Variants of a minibinder against immunity protein Imm1

The target is the immunity protein Imm1 from Pseudonocardiaceae.

Target sequence: MRAVTRYAWADTAFDLAWTLAVTTGRTEYEVLAAYGVGGDAQPTDVTFEAALAEHNEHVDDYGLLQLTRHDECVLAIEPNGWVGNAPAVARQLASPSGLFVSVYWSANGDHQIVQARDGQLVGRFDPTFIGLPAGANDMLPGWVEPEDFPLDHLKSASLAAVERVTAVAFEESWLTTPLPTYRLPA

Starting minibinder sequence: MKRKGPEDLAIVLAQVVKDDPSIYDDKEASLMVFVTLKILVQSEEELDPEAKAREFMDAVGITDPEKRERIREIVSKQYRKHLKRKRR

Folding the sequences together gives this model.
């Protein structure tokens, strides 16, 4: 509950589509490679809002990936993208050892959490349906409980879940700070 | 996948706001409308909206007959509108 309260801004003010991924045990170069970014790519430092605006103008041309480091973790942010929410990317970035978690949500109600550890997918689920008879294709990590994902706080609960798994408390200021931003192949 | 351009669920939810705005005075009911329409719209097969609404309301313990009827009515109406839009 305390972690959900910390992220309340996500439930009321964050109607944008995005993916947040957090990984340990990988370098920024390894993360870029998993997202398909070439080794000689040069980033541009822009805020999340500016990156989203650029992406909205080029939605069919290329995606965008923002990177930053926090402690031992690499954070990867995609305005209106979901490359880091693919199970294959999760397995790759948790291989041969390490931890990867990502959360994706969209303005159309899409929502998915993916978790991998030591090269293995350990979670893939839509938190909307935790505690309901839907979600037959979900793979639930053992730590998931229905009370952790109340329907009126799914976005904040998702950020709380990322924090629980990675020990990284997402800072809203990362959305307003210019970060190195790379173009993703179409 | 149909995630490009105008989004089906977003359109359906906007219609709920337009047609039945007072449902949002009852947080539990509006959330039930949301989650039920989400599974109906995102399913590849056509589902029975009233049966799905009943299943979900039973699962969360909504028992008030007037509330159940209102949720069922809104869900059925908006899903039917959604199906008509897809046929065009």
């Amino acid at each position: 509950m305390r972690a959900v309260t910390r992220y309340a801004w996500a439930d009321t003010a964050f109607d944008l589509a995005w993916t947040l991924a957090v990984t340990t045990g990988r370098t920024e170069y390894e993360v870029l490679a998993a997202y398909g970014v070439g080794g000689d790519a040069q980033p541009t430092d822009v805020t999340f809002e500016a990156a989203l605006a650029e992406h909205n103008e080029h939605v069919d041309d290329y995606g965008l990936l923002q990177l930053t480091r926090h402690d031992e973790c690499v954070l990867a942010i995609e305005p209106n993208g979901w490359v880091g929410n693919a199970p294959a990317v999760a397995r790759q970035l948790a291989s041969p050892s390490g931890l990867f978690v990502s959360v994706y949500w969209s303005a159309n109600g899409d929502h998915q959490i993916v978790q991998a550890r030591d090269g293995q997918l350990v979670g893939r689920f839509d938190p909307t349906f935790i505690g309901l008879p839907a979600g037959a294709n979900d793979m639930l990590p053992g730590w998931v409980e229905p009370e952790d994902f109340p329907l009126d706080h799914l976005k904040s609960a998702s950020l709380a879940a990322v924090e629980r798994v990675t020990a990284v408390a997402f800072e809203e200021s990362w959305l307003t700070t210019p970060l190195p931003t790379y173009r993703l192949p179409a | 996948m149909k995630r490009k351009g105008p989004e089906d669920l977003a359109i359906v939810l906007a219609q709920v706001v337009k047609d039945d705005p007072s449902i949002y005075d009852d947080k539990e009911a509006s959330l039930m409308v949301f989650v039920t329409l989400k599974i109906l719209v995102q399913s590849e097969e056509e589902l029975d909206p009233e049966a799905k609404a009943r299943e979900f309301m039973d699962a969360v313990g909504i028992t008030d007959p007037e509330k159940r009827e209102r949720i069922r009515e809104i869900v059925s109406k908006q899903y039917r509108k959604h199906l008509k839009r897809k046929r065009r």

All structures and outcomes below are computed by a predictive model, and none has been confirmed by experiment.

Round 1 applies L9M, Q42V, E55I and A59R to the starting design, the initial baseline, and predicted affinity is much lower. Beforehand, binder Leu9 rests against target Asn108 and hydrogen-bonds to it through the backbone, while binder Glu55 lies on target Pro133. The variant cannot be placed reliably, so its contacts offer no explanation.

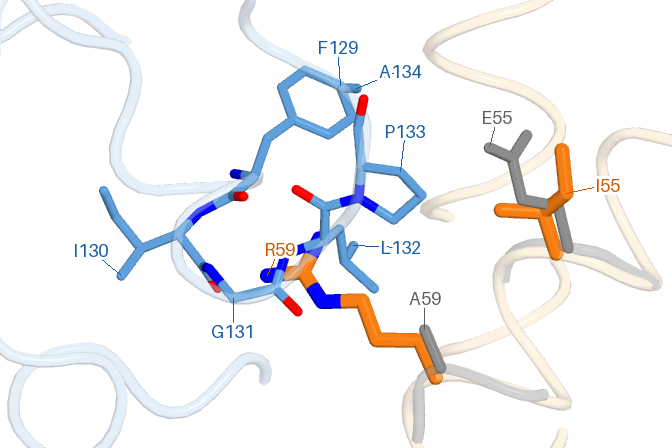
A59R and E55I near target Leu132, Pro133 and Ala134, with old side chains in gray, new ones in orange and target residues in blue. Each close-up shows one of several predicted models, with close polar atoms joined by dashes; a bond that most other predictions lack is treated as absent in the text.

Round 2 pairs L31A with F56R, and computed binding goes down sharply. In the baseline, binder Leu31 meets target Leu151 and Asp152, and binder Phe56 covers target Leu132, Pro133 and Ala134. No dependable pose emerges, plausibly because one hydrophobic contact is trimmed and the other replaced by a charge.

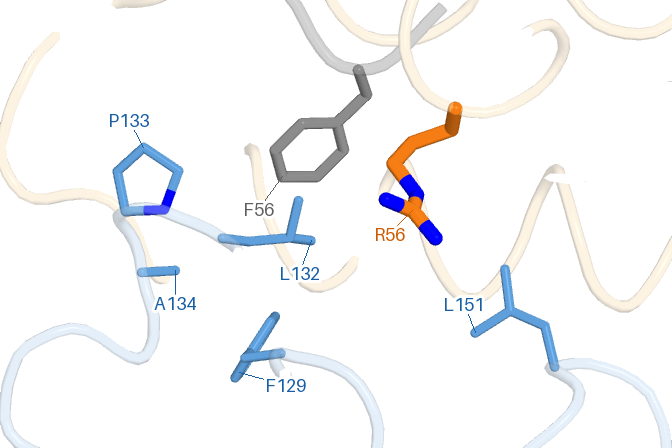
F56R beside target Phe129, Leu132, Pro133 and Ala134.

In round 3, R3H, V35Y, F56M and A59F are predicted to weaken binding greatly. Binder Arg3 originally forms a salt bridge with target Asp110, and binder Val35 fits against target Thr128, Phe129 and Leu132. Histidine would probably give up the charge pair and tyrosine may be too bulky, but the new arrangement is uncertain.

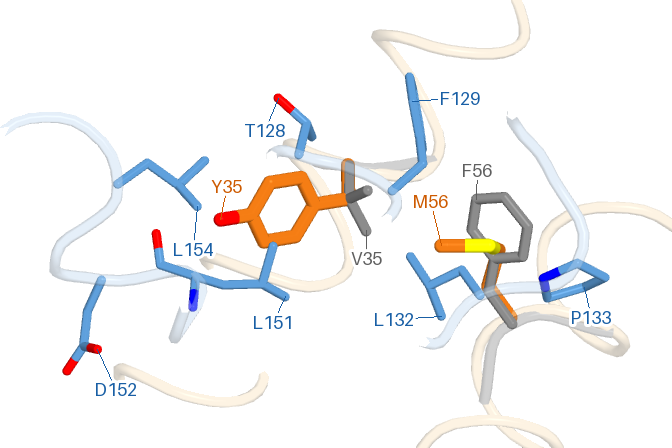
V35Y and F56M near target Thr128, Phe129, Leu132 and Pro133.

Round 4 combines K27R, F34V, I39V and F56I, giving a variant inferior by the score. The binder shifts: its residue 27 trades a salt bridge with target Asp152 for a hydrogen bond to the backbone of target Thr12, and its residue 56 leaves the target's Pro133 loop for Leu151. Three smaller hydrophobic side chains may no longer fill the original interface.

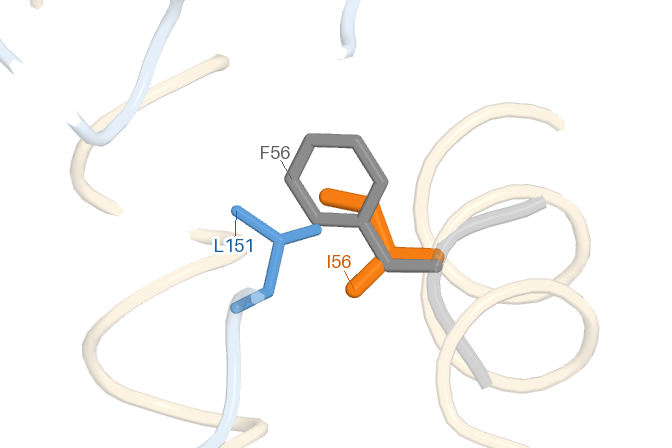
F56I with target Leu151.

With E7K, A10G, V35A and Q78E in round 5, predicted affinity is far lower. In the baseline, binder Glu7 grazes target Asn108, the backbone of binder Ala10 hydrogen-bonds to that residue, and binder Gln78 has no lasting partner on the target. Without a trustworthy pose, the charge changes cannot be separated from the two truncations.

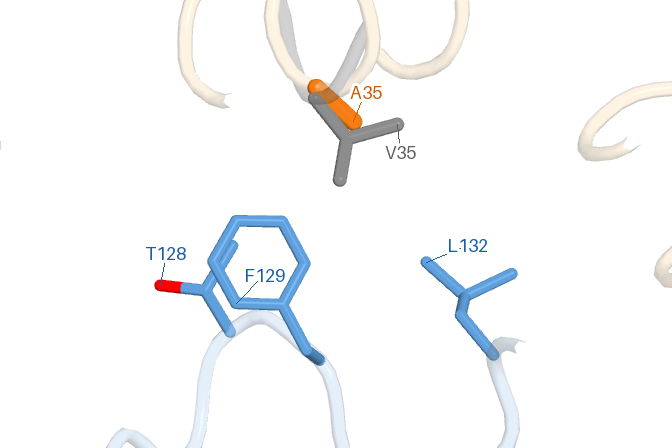
V35A facing target Thr128, Phe129 and Leu132.

Round 6 introduces L9H and A10R, which are predicted to diminish binding severely. Both positions lie in the binder's first helix, where the backbone reaches target Asn108. Bulky polar groups may not suit so close an approach, although the variant's contacts are unresolved.

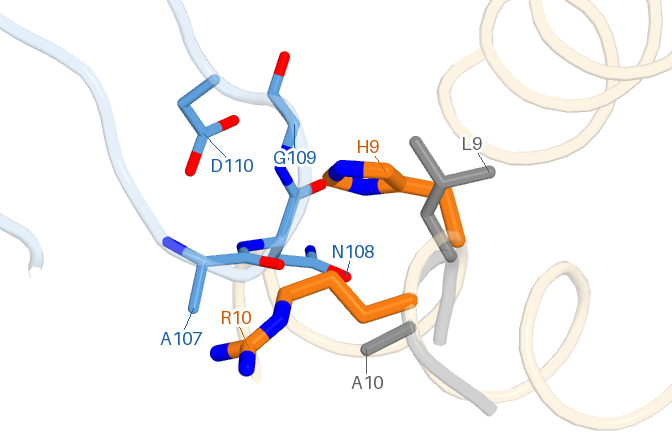
A10R and L9H near target Asn108, Gly109 and Asp110.

Round 7 tests L9A and E55Y, and computed binding goes down steeply. Alanine removes most of the side chain that meets target Asn108, while tyrosine adds a ring at the position facing target Pro133. The complex is too uncertain to show which matters more.

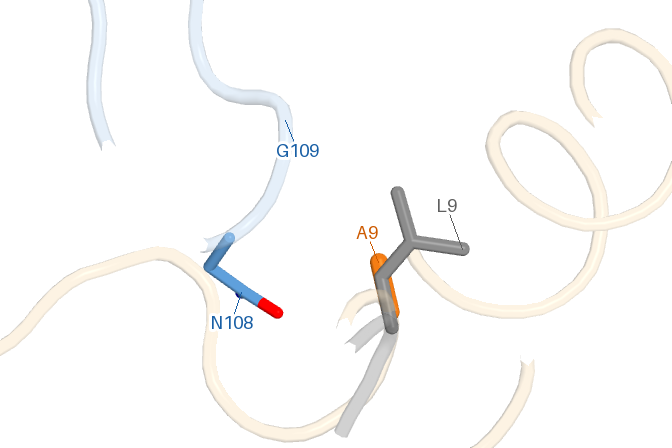
L9A beside target Asn108 and Gly109.

In round 8, R3G, E7D, I39V and A59L yield a design far inferior by the score. Glycine cannot keep the salt bridge to target Asp110, and valine shortens the side chain that reaches target Phe129 and Ala134. Either loss could contribute, but there is no reliable pose to inspect.

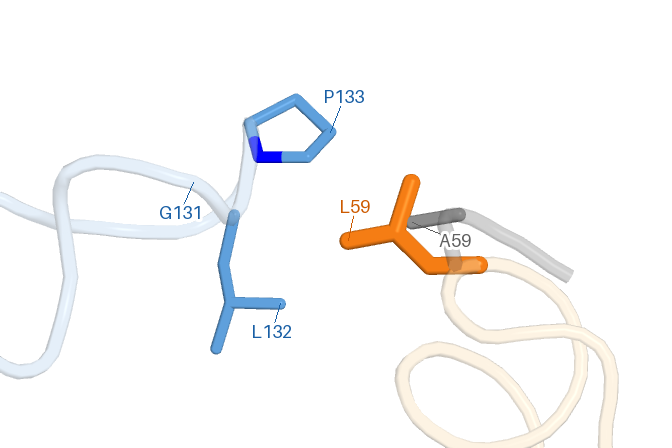
A59L near target Gly131, Leu132 and Pro133.

Round 9 brings P6N and L31Q, and predicted affinity is higher. Binder Pro6, in the first helix, has no persistent target contact, whereas asparagine there leans on target Asp110. Binder Gln31 keeps target Leu151 but loses Asp152, with which binder Lys27 now retains only its salt bridge. The added polar contact is a plausible source of the gain, though it is not isolated. Both mutations enter the baseline.

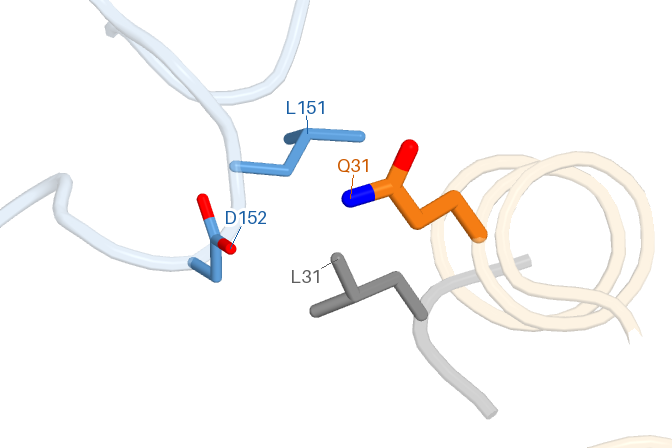
L31Q beside target Leu151 and Asp152.

Round 10 adds M1I, L9A, K27V and E55D, a set predicted to weaken binding greatly. In the new baseline, binder Met1 lies on target Trp82, and binder Leu9 just brushes target Asn108 and Gly109. Valine at binder position 27 cannot pair with target Asp152, but the variant's placement is too doubtful to assign a cause.

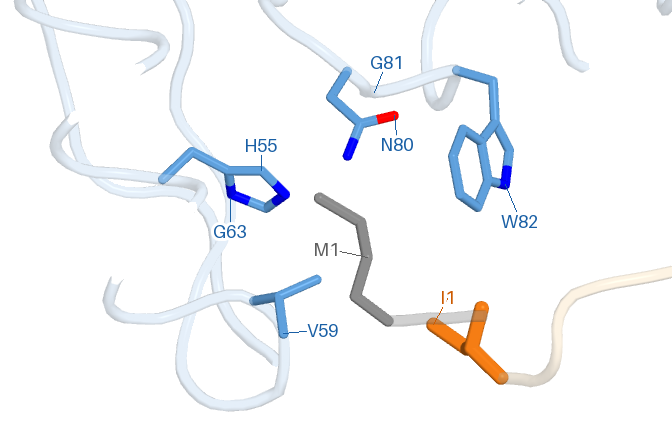
M1I near target Asn80, Gly81 and Trp82.

In round 11, A10G, Q31L, V35A and E55M are predicted to boost binding. The restored binder Leu31 again spans target Leu151 and Asp152. Binder Ala35 gives up target Thr128 and Leu132 but keeps Leu151, and binder Met55 offers target Pro133 an uncharged, flexible partner. Binder Phe34 gains contact with target Gly109, while binder Lys27 exchanges its salt bridge for packing against target Asp152. A better match between nonpolar surfaces may explain the gain, and all four mutations are carried forward. Since A10G and V35A also appear in round 5, that loss may reflect the accompanying charge changes or the different background.

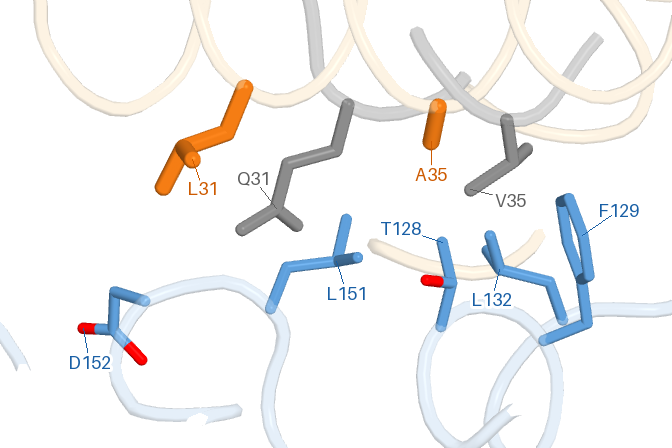
V35A and Q31L with target Thr128, Leu132, Leu151 and Asp152.

Round 12 makes M1H, F34Y, M55L and A59I, and computed binding goes down markedly. Where binder Phe34 meets only target Gly109, tyrosine also reaches Asp110, Asp126 and Thr128, hydrogen-bonding to Asp126. However, the binder moves, and its residues 6, 9, 27 and 55 lose their packing. The local gain seems to cost contacts across the interface.

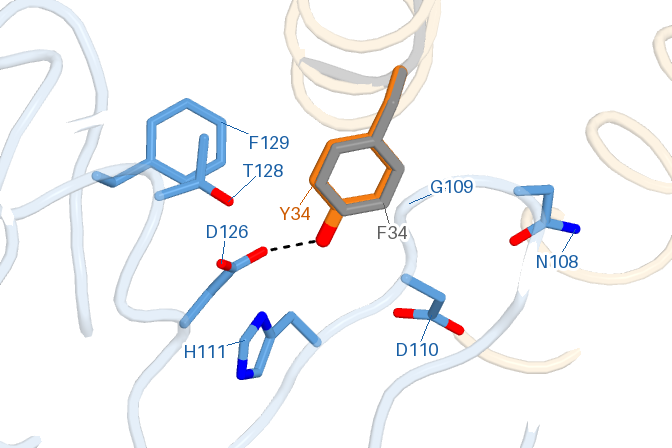
F34Y among target Gly109, Asp110, Asp126 and Thr128.

With N6T, L9F, L31V and F34Y in round 13, predicted affinity is much lower. Binder Tyr34 hydrogen-bonds to target Asp110, Asp126 and the His111 backbone. In the displaced pose, binder residues 6 and 9 disengage, binder Val31 misses target Asp152, and binder Lys38 loses hydrogen bonds to target Thr128 and the Gly109 backbone. The tyrosine may compete with this lysine for the same polar site.

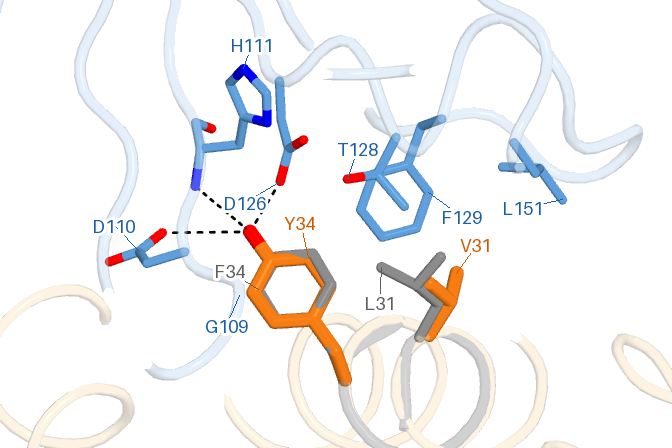
F34Y and L31V with target Asp110, His111, Asp126 and Leu151.

Round 14 changes only F34Y and A35V, and the result is far inferior by the score. Binder Tyr34 again bonds to target Asp110 and Asp126, while binder residue 35 moves from target Leu151 to Thr128, Phe129 and Leu132. These added contacts do not explain the loss. Tyrosine is common to rounds 12 to 14, so one possibility is that its hydrogen bonds fail to repay the removal of water from the aspartates.

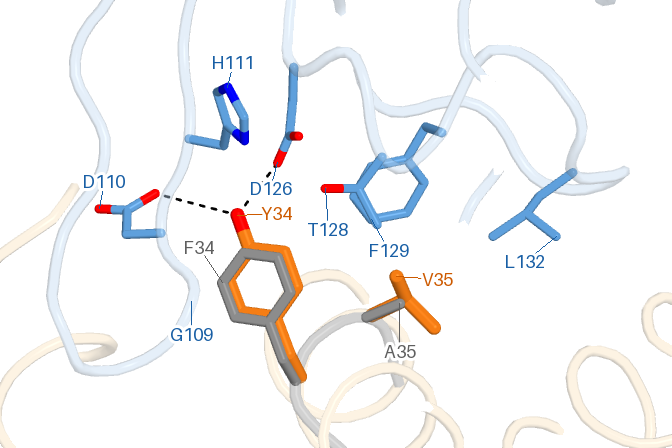
F34Y and A35V near target Asp110, Asp126, Phe129 and Leu132.

In round 15, K2S, G10Y, L31E and A35G are predicted to diminish binding heavily. Binder Leu31 and Ala35 both touch target Leu151 in the baseline. Glutamate could be repelled by the neighboring target Asp152, and glycine could loosen the binder's third helix, though no credible pose supports either reading.

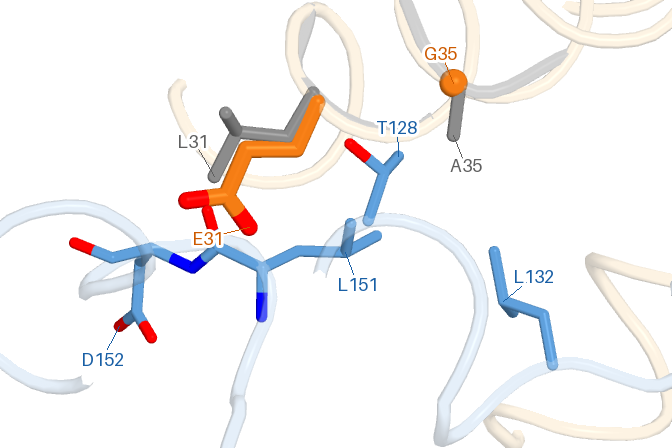
L31E and A35G near target Leu132, Leu151 and Asp152.

Round 16 combines R3F, I39F, M55E and F56Y, leaving computed binding about unchanged. Binder Tyr56 keeps target Phe129, Leu132 and Pro133, loses Ala134 and adds a hydrogen bond to the Pro133 backbone. Binder Phe39 and Glu55 stay on target Phe129 and Pro133, respectively, and binder Phe3 finds target Trp82. Retaining an aromatic ring appears to preserve the fit against the loop, but the mutations are not adopted.

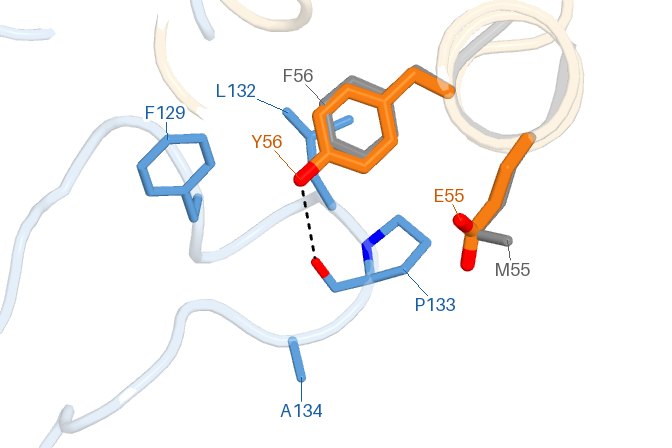
F56Y and M55E beside target Phe129, Leu132, Pro133 and Ala134.

Round 17 pairs L9I with F56L, and predicted affinity is far lower. Isoleucine moves a branch next to the backbone at the position facing target Gly109, and leucine removes the ring spanning target Phe129 and the Pro133 loop. The new contacts cannot be determined, but hydrophobicity alone seems insufficient at one or both positions.

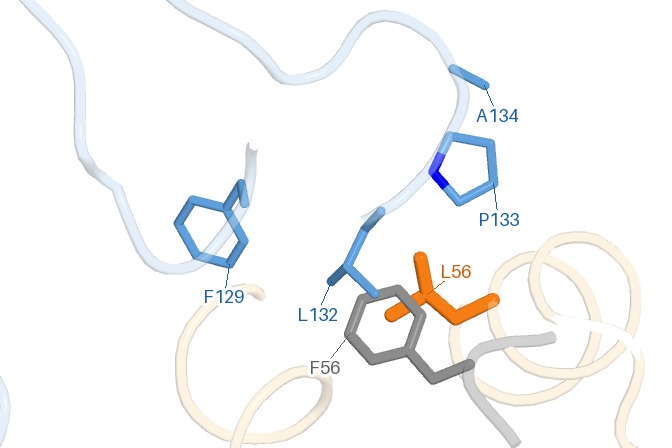
F56L beside target Phe129, Leu132, Pro133 and Ala134.

The best design overall is that of round 11. It differs from the start by P6N, A10G, V35A and E55M, has much higher predicted affinity, and forms a confidently modelled interface.

Final sequence: MKRKGNEDLGIVLAQVVKDDPSIYDDKEASLMVFATLKILVQSEEELDPEAKARMFMDAVGITDPEKRERIREIVSKQYRKHLKRKRR

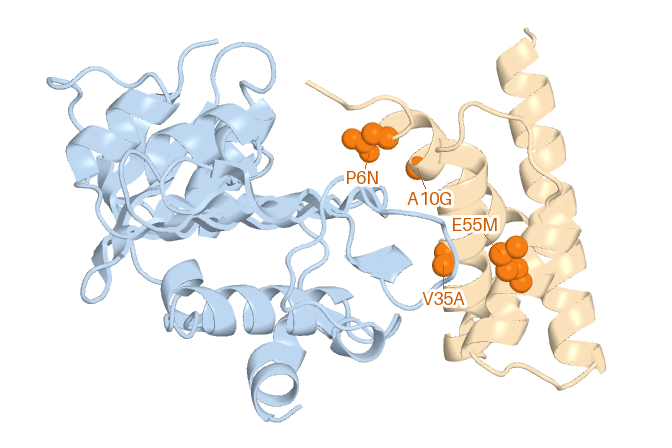
The final complex, with the target in pale blue, the binder in pale orange and side chains that differ from the start as orange spheres.

The predictions favor a binder that covers the target's nonpolar patch with an aromatic ring at position 56, flanked by Met55 and Ala59 against target Pro133, and a sizeable hydrophobic residue at 39 against target Phe129. Binder Leu31 and the small Ala35 suit target Leu151, with binder Lys27 beside target Asp152. On the polar side, binder Asn6 hydrogen-bonds to target Asp110, binder Leu9 and Phe34 rest on target Gly109, and binder Lys38, never varied, forms a salt bridge with target Asp126. Because every round changes several residues, each preference is an inference. With that caution, the predictions argue against replacing binder Leu9, and against tyrosine at 34, an acidic residue at 31 or a nonaromatic side chain at 56.